User: This nanobody is designed against an acyl-CoA thioesterase from Eubacteriales. How does it sit on its target?

Target: MEVKTQKDSYTVMTELVLSSHVNGSGRLFGGQLMSWMDIAGAICAKRHANCEVVTASAHQLEFFNPALPNDIIIITAEIYNVGRTSMKVHVNVSVEEYGKDRNKTIKTCSAVFVYVAIDKDGIKHQVPKLRLEDGTVLGKSE

Starting nanobody: EVQLVESGGGLVQAGGSLRLSCVASGITISDSVLAWYRQPPGNERDWVATIIGESTDYADSVKGRFTVSRDNAKNTLYLQMNSLEPEDTATYYCWDIFNKIWGQGTLVTVSS

Predicted starting complex, target first:
């Protein structure tokens, strides 16, 4: 039985906000941001499942701060729960704060995406169990 | 150092209620992504609920019966459990998704 860790699938994307990505108020379109978040989550889920995945849902979406043109955004995706064929991925978005010290980020958005693994015929496929850092194993065999 | 401490578990009759607490230190709970899990005796640990910002989500088996909330002034996460069933018997853990820290757990036993 295959068991994977969170590090095996952890995903970081970095994007630059362009003028083509913003709305009339000069802020990043929520739809564009959701698209990037889903891509990051899907990559994380594919890395865990080692097969094709489909987005089943996105929820617990919270917007904290806007992103502006020329901001550098950092999108992280981390699996935190698995079922038999499903994977819950927490996706976090932050903006790198410009300045002399670049260690600070500003929390922008957070959501949970659920992915389901499928085989080449579109049939749900069992995913590996998830071992957390403390040794706890999540996931269902059936 | 980040620390989570659960409390409020105990023995309760079916149909009863309990409120679990998870007191956090070393983090600001209002900015955290926190979850409740439970581990029935002899079984695997199962997800129960997640709170992100003001948004909550629940496992199907507990929807309508359990409510997660927090008190930012006390830096405490709560799980209100109503209409308890024997199948809810488990050790309940709170989990900080970012810091990957579990609490020690608190045992809930639901008797008929």
């Amino acid at each position: 039985m295959e068991v994977k860790t969170q590090k095996d699938s952890y995903t970081v994307m970095t994007e630059l906000v362009l003028s083509s990505h913003v709305n009339g108020s000069g802020r990043l379109f929520g739809g564009q941001l959701m698209s990037w978040m889903d891509i990051a989550g899907a990559i994380c889920a594919k890395r865990h499942a080692n097969c094709e995945v489909v987005t089943a849902s996105a929820h617990q979406l919270e917007f904290f701060n806007p992103a502006l043109p020329n901001d550098i955004i950092i999108i992280t995706a981390e699996i935190y729960n698995v079922g038999r064929t499903s994977m819950k991925v927490h996706v976090n978005v932050s903006v790198e704060e410009y300045g002399k010290d670049r260690n600070k980020t500003i929390k922008t958005c957070s959501a949970v995406f659920v992915y389901v693994a499928i085989d080449k015929d579109g049939i749900k496929h069992q995913v590996p169990k998830l071992r957390l850092e403390d040794g706890t194993v999540l996931g269902k065999s059936e | 150092e980040v620390q989570l401490v659960e409390s409020g578990g105990g023995l309760v009759q079916a149909g009863g209620s309990l409120r679990l607490s998870c007191v956090a230190s070393g983090i600001t709970i209002s900015d955290s992504v926190l979850a409740w899990y439970r581990q029935p005796p002899g079984n695997e640990r199962d997800w129960v609920a997640t709170i992100i910002g003001e948004s909550t989500d629940y496992a199907d088996s507990v929807k309508g019966r359990f409510t997660v909330s927090r008190d930012n002034a006390k830096n405490t996460l709560y799980l209100q459990m109503n209409s308890l069933e024997p199948e809810d018997t488990a050790t309940y853990y709170c989990w900080d998704i970012f810091n990957k820290i579990w609490g020690q757990g608190t045992l809930v036993t639901v008797s008929s």

Model: It lies across the target's strands, using both loops and framework. CDR2 meets target His59, Gln60 and Glu62, while CDR3 reaches target Glu78, Tyr80, His90 and Asn92. Framework Tyr37 hydrogen-bonds to the target's Tyr80 backbone, and framework Trp102 packs against target Leu132 and Asp134. Numbering is sequential along each chain, with no antibody scheme.

All structures and binding effects here are computed, and none has been checked by experiment. Each variant is built on and compared with the reference, the best design so far.

User: What does Asp31Lys/Ile52Arg do? In CDR1, Asp31 makes a backbone hydrogen bond with target Lys107; in CDR2, Ile52 packs against target Gln60 and Glu62.

Model: This variant scores far below the reference, with no reliable placement on the target. Lys31 may be repelled by target Lys107, or arginine may be too long for position 52.

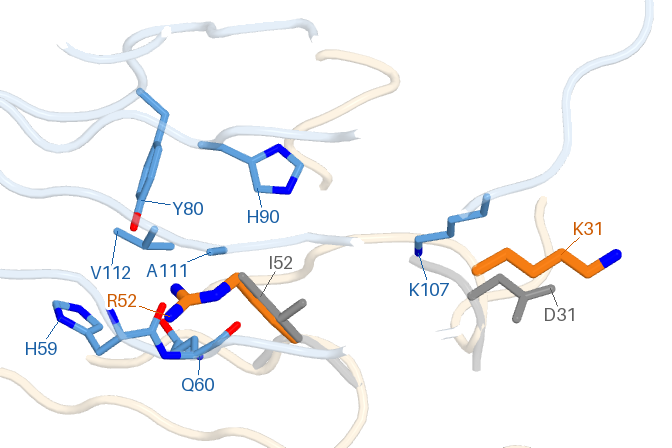
Asp31Lys/Ile52Arg overlaid on the reference pose near target Gln60 and Lys107, with old side chains gray, new ones orange and target residues blue. Each close-up shows one of several predicted models, with close polar atoms joined by dashes; the discussion ignores those that don't recur across predictions.

User: And Thr56His/Lys100Arg? Thr56 in CDR2 grazes target Gln60. Lys100 in CDR3 forms a salt bridge with target Glu78 and touches target Gln6 and Glu133.

Model: It is a much poorer predicted binder, and its pose is uncertain. Arginine keeps the charge, but its broad, flat tip may fit less well than lysine's. His56 could equally be responsible.

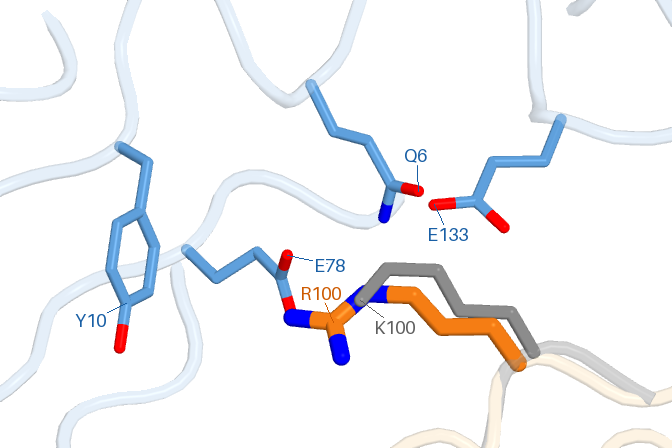
Lys100Arg overlaid on the reference pose beside target Gln6, Glu78 and Glu133.

User: Ile52His/Lys100His changes the residues facing target Gln60 and Glu78, respectively. How does it fare?

Model: It scores below the reference, without a dependable pose. Histidine is shorter than lysine and mostly uncharged at neutral pH, so the salt bridge is probably lost. Position 52 also trades an aliphatic side chain for a polar ring.

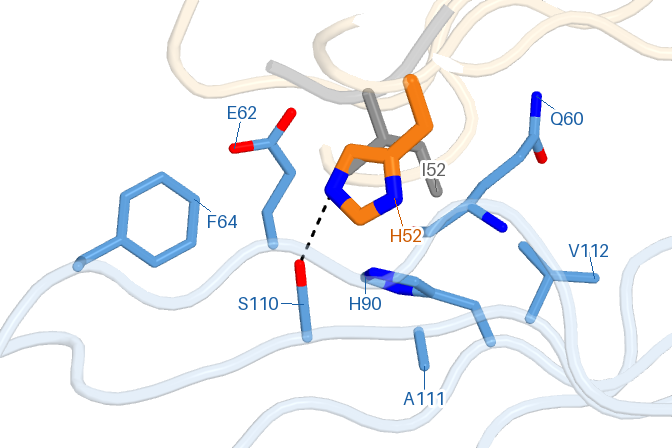
Ile52His among target Gln60, Glu62, His90 and Val112.

User: What about Asp57Tyr/Phe98Tyr? Asp57 in CDR2 hydrogen-bonds to target His59 and touches Gln60; Phe98 in CDR3 rests against target His90 and Asn92.

Model: The pair is predicted to be strongly deleterious, leaving the binding mode unresolved. Both side chains grow, so crowding is plausible, as is a cost from losing the carboxylate at 57.

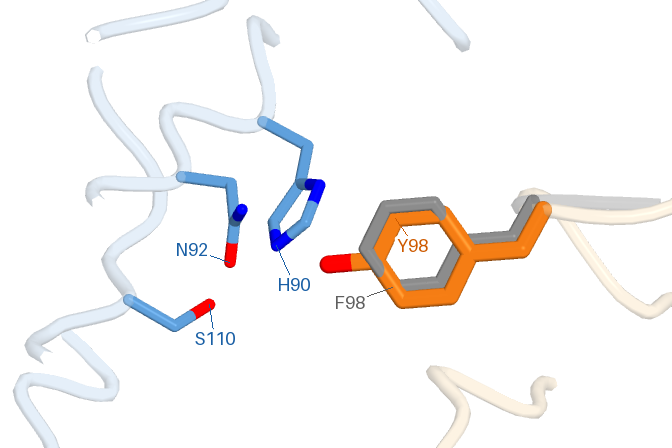
Phe98Tyr overlaid on the reference pose beside target His90, Asn92 and Ser110.

User: Thr56Asp/Asp57Ser moves that carboxylate from the position bonded to target His59 to the one skimming target Gln60. What happens?

Model: The variant falls far below the reference and has no trustworthy pose. Neighboring side chains often point in different directions, so Asp56 probably cannot stand in for Asp57.

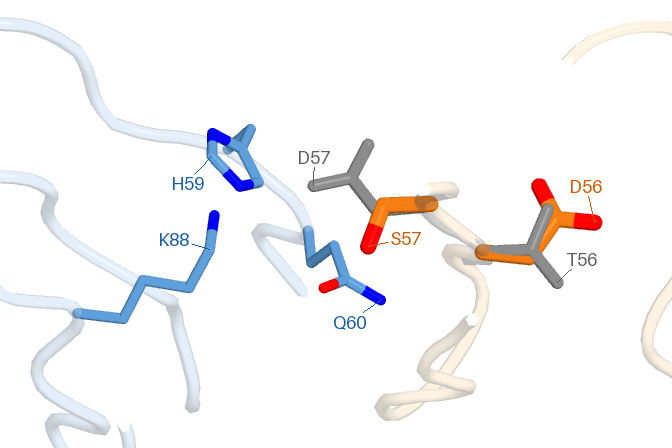
Thr56Asp/Asp57Ser overlaid on the reference pose near target His59, Gln60 and Lys88.

User: How about Ile52Thr/Glu54Thr? Ile52 lies against target Gln60 and Glu62, while Glu54, also in CDR2, only brushes Glu62.

Model: This is a poorer predicted binder, with an unsettled position on the target. Threonine retains isoleucine's branching but offers less nonpolar surface, which may weaken packing at 52. The effect of Thr54 cannot be separated out.

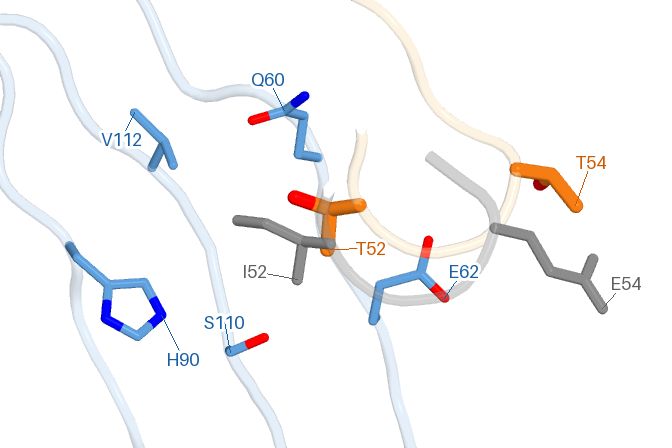
Ile52Thr/Glu54Thr near target Gln60, Glu62 and Val112.

User: And Thr50Ala/Lys100Asn? Thr50 in CDR2 packs against target Gln60 and shares a backbone hydrogen bond with it; Lys100 pairs with target Glu78.

Model: It scores well below the reference, and no convincing complex emerges. Asparagine cannot make a salt bridge, and alanine removes a hydroxyl and some packing surface. Either could matter.

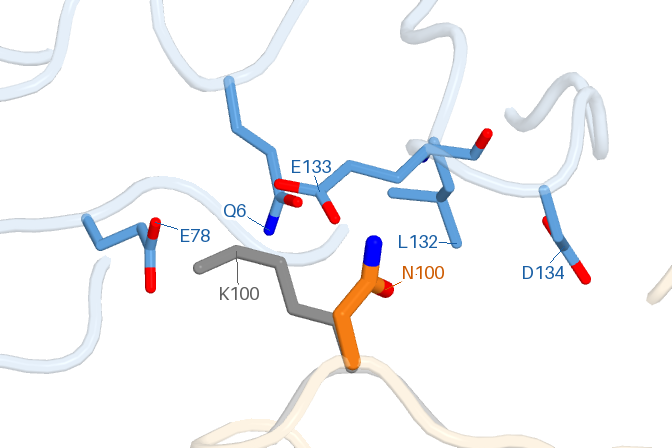
Lys100Asn overlaid on the reference pose beside target Glu78, Glu133 and Asp134.

User: What of Ile51Tyr/Lys100Arg? Ile51 in CDR2 has only glancing contact with target Gln60, and Lys100 is again the partner of target Glu78.

Model: The predicted effect is strongly deleterious, with no secure pose. Both Arg100 variants lose heavily, suggesting that charge alone is insufficient, though neither isolates it. Residue 51 usually points into a nanobody's core, where tyrosine may not fit.

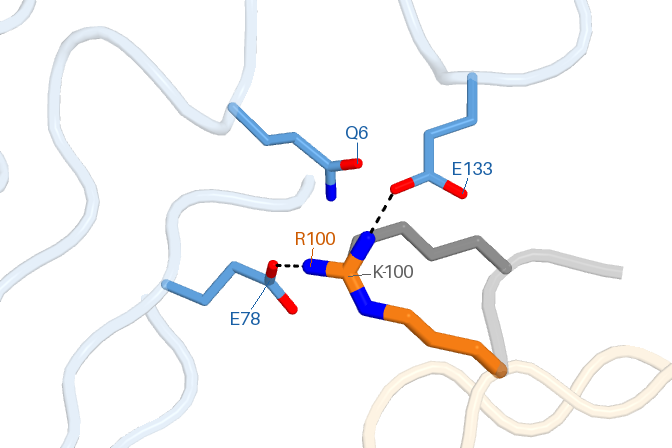
Lys100Arg near target Gln6, Glu78 and Glu133.

User: Thr50Ser/Ile51Gln alters the close and the glancing contact with target Gln60 together. What is predicted?

Model: A much poorer binder, whose placement is unclear. Serine keeps the hydroxyl but drops a methyl group, and polar glutamine may loosen the support beneath CDR2.

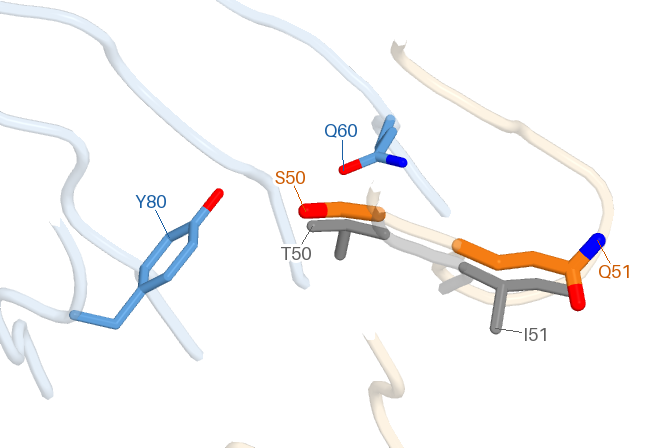
Thr50Ser/Ile51Gln near target Gln60 and Tyr80.

User: What does Ile52Leu/Ile97Val do? Ile52 touches target Gln60 and Glu62, and Ile97 in CDR3 packs against target Tyr80.

Model: It scores far above the reference and takes its place. Leu52 contacts target Gln60, Leu61, Ser110 and Ala111, while Val97 touches target Tyr80 and His90. Binder Thr50 leaves target Gln60 to hydrogen-bond with Tyr80, and binder Ser55 loses its backbone bond to target Glu62. Framework Tyr37 and Trp47 both gain contact with target Asn81.

Leucine branches farther from the backbone than isoleucine, and valine is smaller. Together they seem to let the nanobody settle more snugly against the strands.

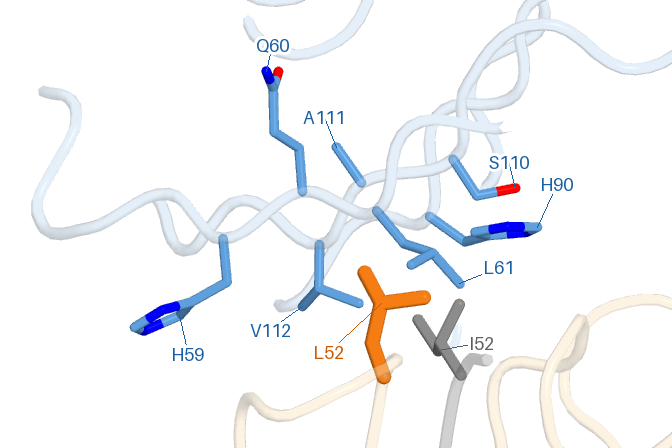
Ile52Leu among target Gln60, Leu61, Ser110 and Ala111.

User: With Leu52 and Val97 in place, what about Asp31Trp/Thr50Ile? Asp31 now touches target Phe63 as well as Lys107, and Thr50 bonds to target Tyr80.

Model: The variant is a far poorer predicted binder, lacking a reliable pose. Isoleucine has no hydroxyl to offer target Tyr80, and tryptophan may be too bulky at 31.

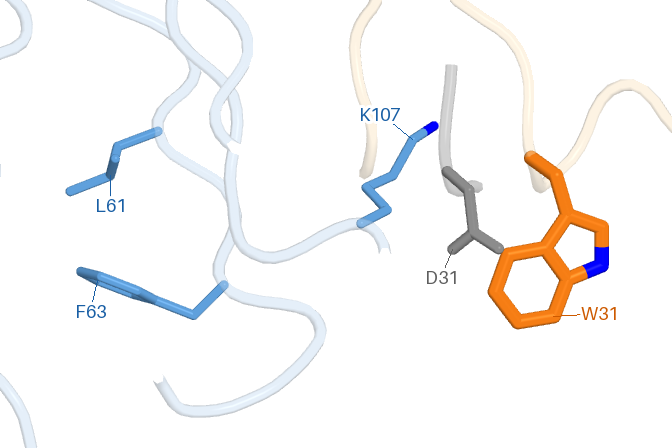
Asp31Trp near target Leu61, Phe63 and Lys107.

User: And Ser30Leu/Gly53Val? Ser30 in CDR1 and Gly53 in CDR2 each just brush target Leu61.

Model: This scores far below the reference, and the pose becomes uncertain. Such faint contacts explain little. Glycine permits backbone angles that valine resists, so the CDR2 turn may be strained.

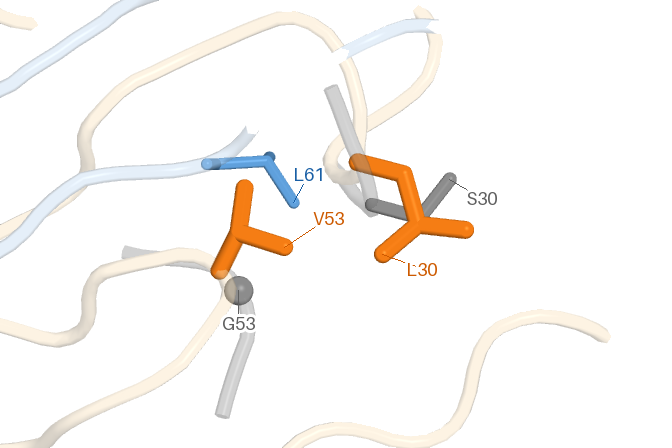
Ser30Leu/Gly53Val overlaid on the reference pose beside target Leu61.

User: How does Leu52Met/Lys100Thr fare? Leu52 sits against target Gln60, Leu61, Ser110 and Ala111, and Lys100 now forms salt bridges with target Glu78 and Glu133.

Model: It is predicted to be highly deleterious, with no dependable binding mode. Threonine gives up the charge facing those glutamates. Methionine stays hydrophobic, but its flexible, unbranched chain may not reproduce leucine's fit.

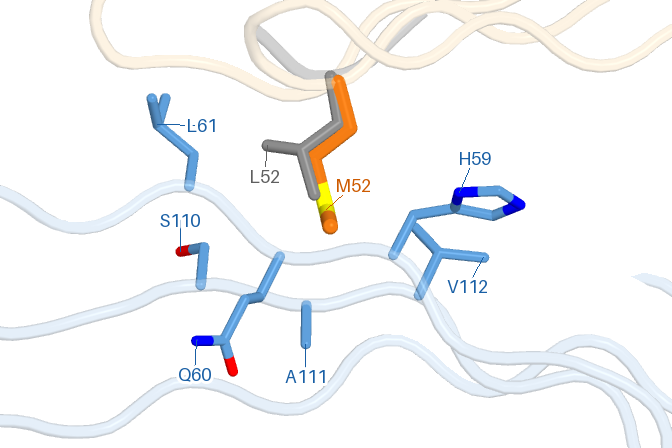
Leu52Met overlaid on the reference pose among target Gln60, Leu61, Ser110 and Ala111.

User: What about Ser30Arg/Ser55Tyr? Ser30 grazes target Leu61, while Ser55 in CDR2 touches and hydrogen-bonds to target His59.

Model: This is a better predicted binder and becomes the reference. Tyr55 packs against target His59 without the hydrogen bond, and Arg30 still only skims target Leu61. Binder Phe98 picks up target Asn92, although binder Tyr37 and Glu44 lose their bonds to target Asn81 and Lys129, respectively. The aromatic ring's broader surface may account for the gain, but Arg30 could contribute.

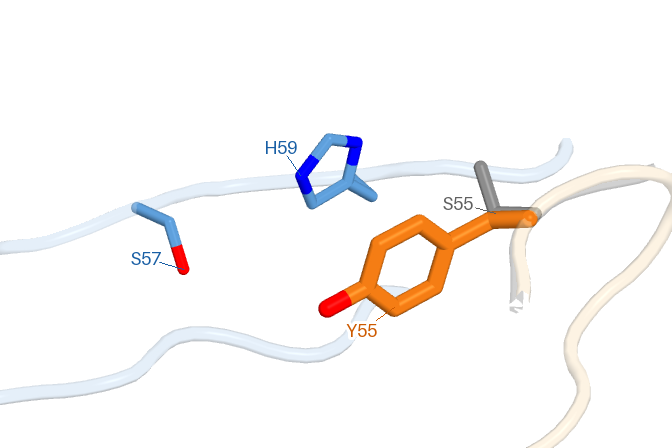
Ser55Tyr beside target Ser57 and His59.

User: Adding Asp31Leu/Leu52Ser to that changes the contact with target Phe63 and Lys107 and the one with target Leu61 and its neighbors. What follows?

Model: The variant scores far below the reference and cannot be placed with confidence. Serine probably leaves leucine's niche underfilled, while Leu31 removes a negative charge near target Lys107.

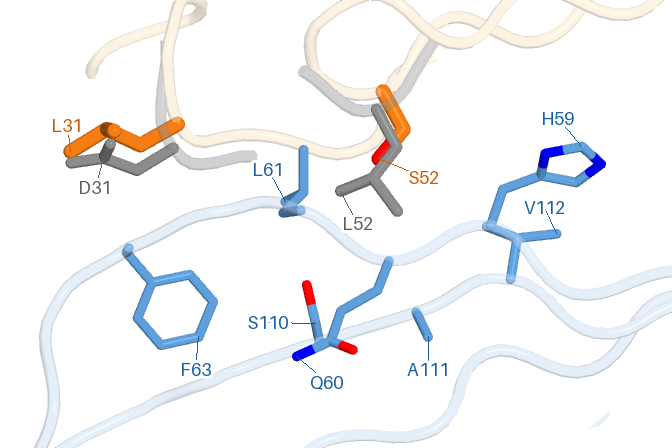
Asp31Leu/Leu52Ser near target Leu61, Phe63, Ser110 and Ala111.

User: And Ser32His/Phe98Asn? Ser32 in CDR1 has no consistent target contact, and Phe98 lies against target His90 and Asn92.

Model: The pair is predicted to be beneficial, so this is the new reference. Asn98 keeps contact with target His90 and hydrogen-bonds to target Ser110, suggesting that a compact amide suits this polar patch. His32 makes no steady contact, so any effect it has is probably indirect. Binder Asp31 shifts from target Phe63 to Leu61, binder Val33 gains target Val112, and binder Tyr37 regains its bond to target Asn81.

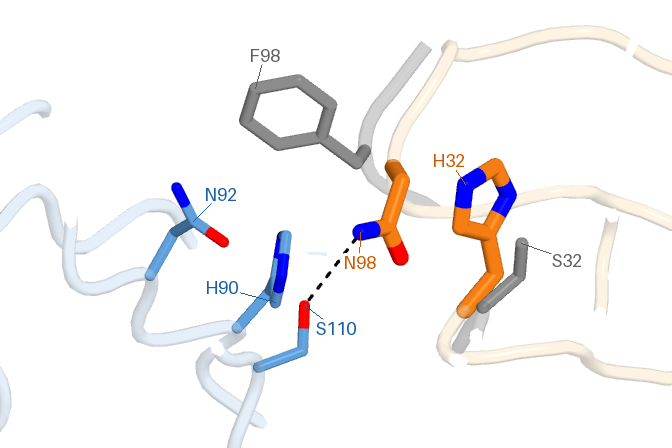
Ser32His/Phe98Asn with target His90, Asn92 and Ser110.

User: What does Leu52Pro/Asn98Thr do? Leu52 packs against target Gln60, Leu61, Ser110 and Ala111; Asn98 touches target His90 and bonds to Ser110.

Model: It gives a much poorer predicted binder. Pro52 touches only target Leu61 and Val112, and Thr98 grazes target His90 without the Ser110 bond. Binder Asp31 loses target Leu61 and binder Tyr55 loses target Val112, although binder Trp95 gains target Tyr80 and Leu132. Both replacements probably have too little reach, and proline may also distort the backbone.

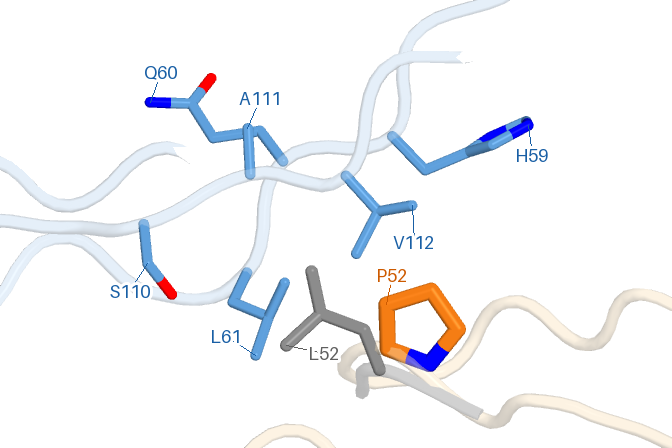
Leu52Pro among target Gln60, Leu61, Ala111 and Val112.

User: Which design is best overall?

Model: The one carrying Ser30Arg/Ser32His/Ile52Leu/Ser55Tyr/Ile97Val/Phe98Asn. It scores far above the starting nanobody and has a confidently modeled interface.

Final nanobody: EVQLVESGGGLVQAGGSLRLSCVASGITIRDHVLAWYRQPPGNERDWVATILGEYTDYADSVKGRFTVSRDNAKNTLYLQMNSLEPEDTATYYCWDVNNKIWGQGTLVTVSS

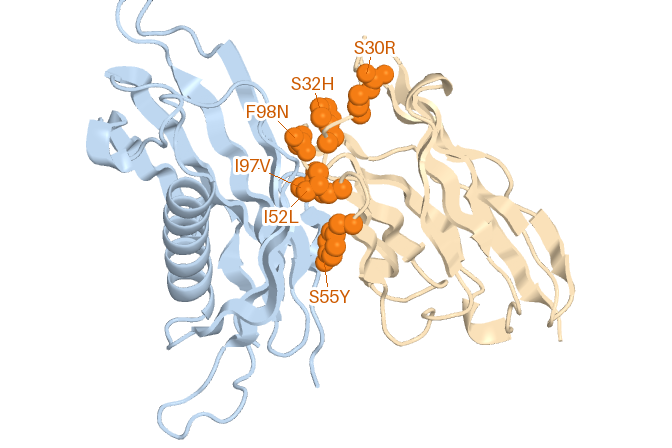
The whole final complex, with the target pale blue, the binder pale orange and side chains that differ from the start as orange spheres.

User: So what does this target want from a binder?

Model: The predictions favor closely fitted packing on the strands, supported by polar contacts. The mutations come in pairs, so individual preferences are inferred. On the binder, that means leucine at 52 against target Leu61 and Ala111, compact valine at 97 against target Tyr80 and His90, and an aromatic ring at 55 over target His59 and Val112.

Among polar residues, they favor binder Asn98 for target Ser110, Thr50 for target Tyr80, Asp57 for a salt bridge with target Lys88, and Lys100 between target Glu78 and Glu133. Framework Tyr37, Glu44, Arg45, Trp47 and Trp102 complete the modeled interface, though none is varied here.

They argue against polar residues, methionine or proline at binder position 52, and against replacing Asp31, Thr50, Asp57 or Lys100, even with similar residues such as Ser50 or Arg100. Ile51 and Gly53 also look best left alone, probably because they shape CDR2.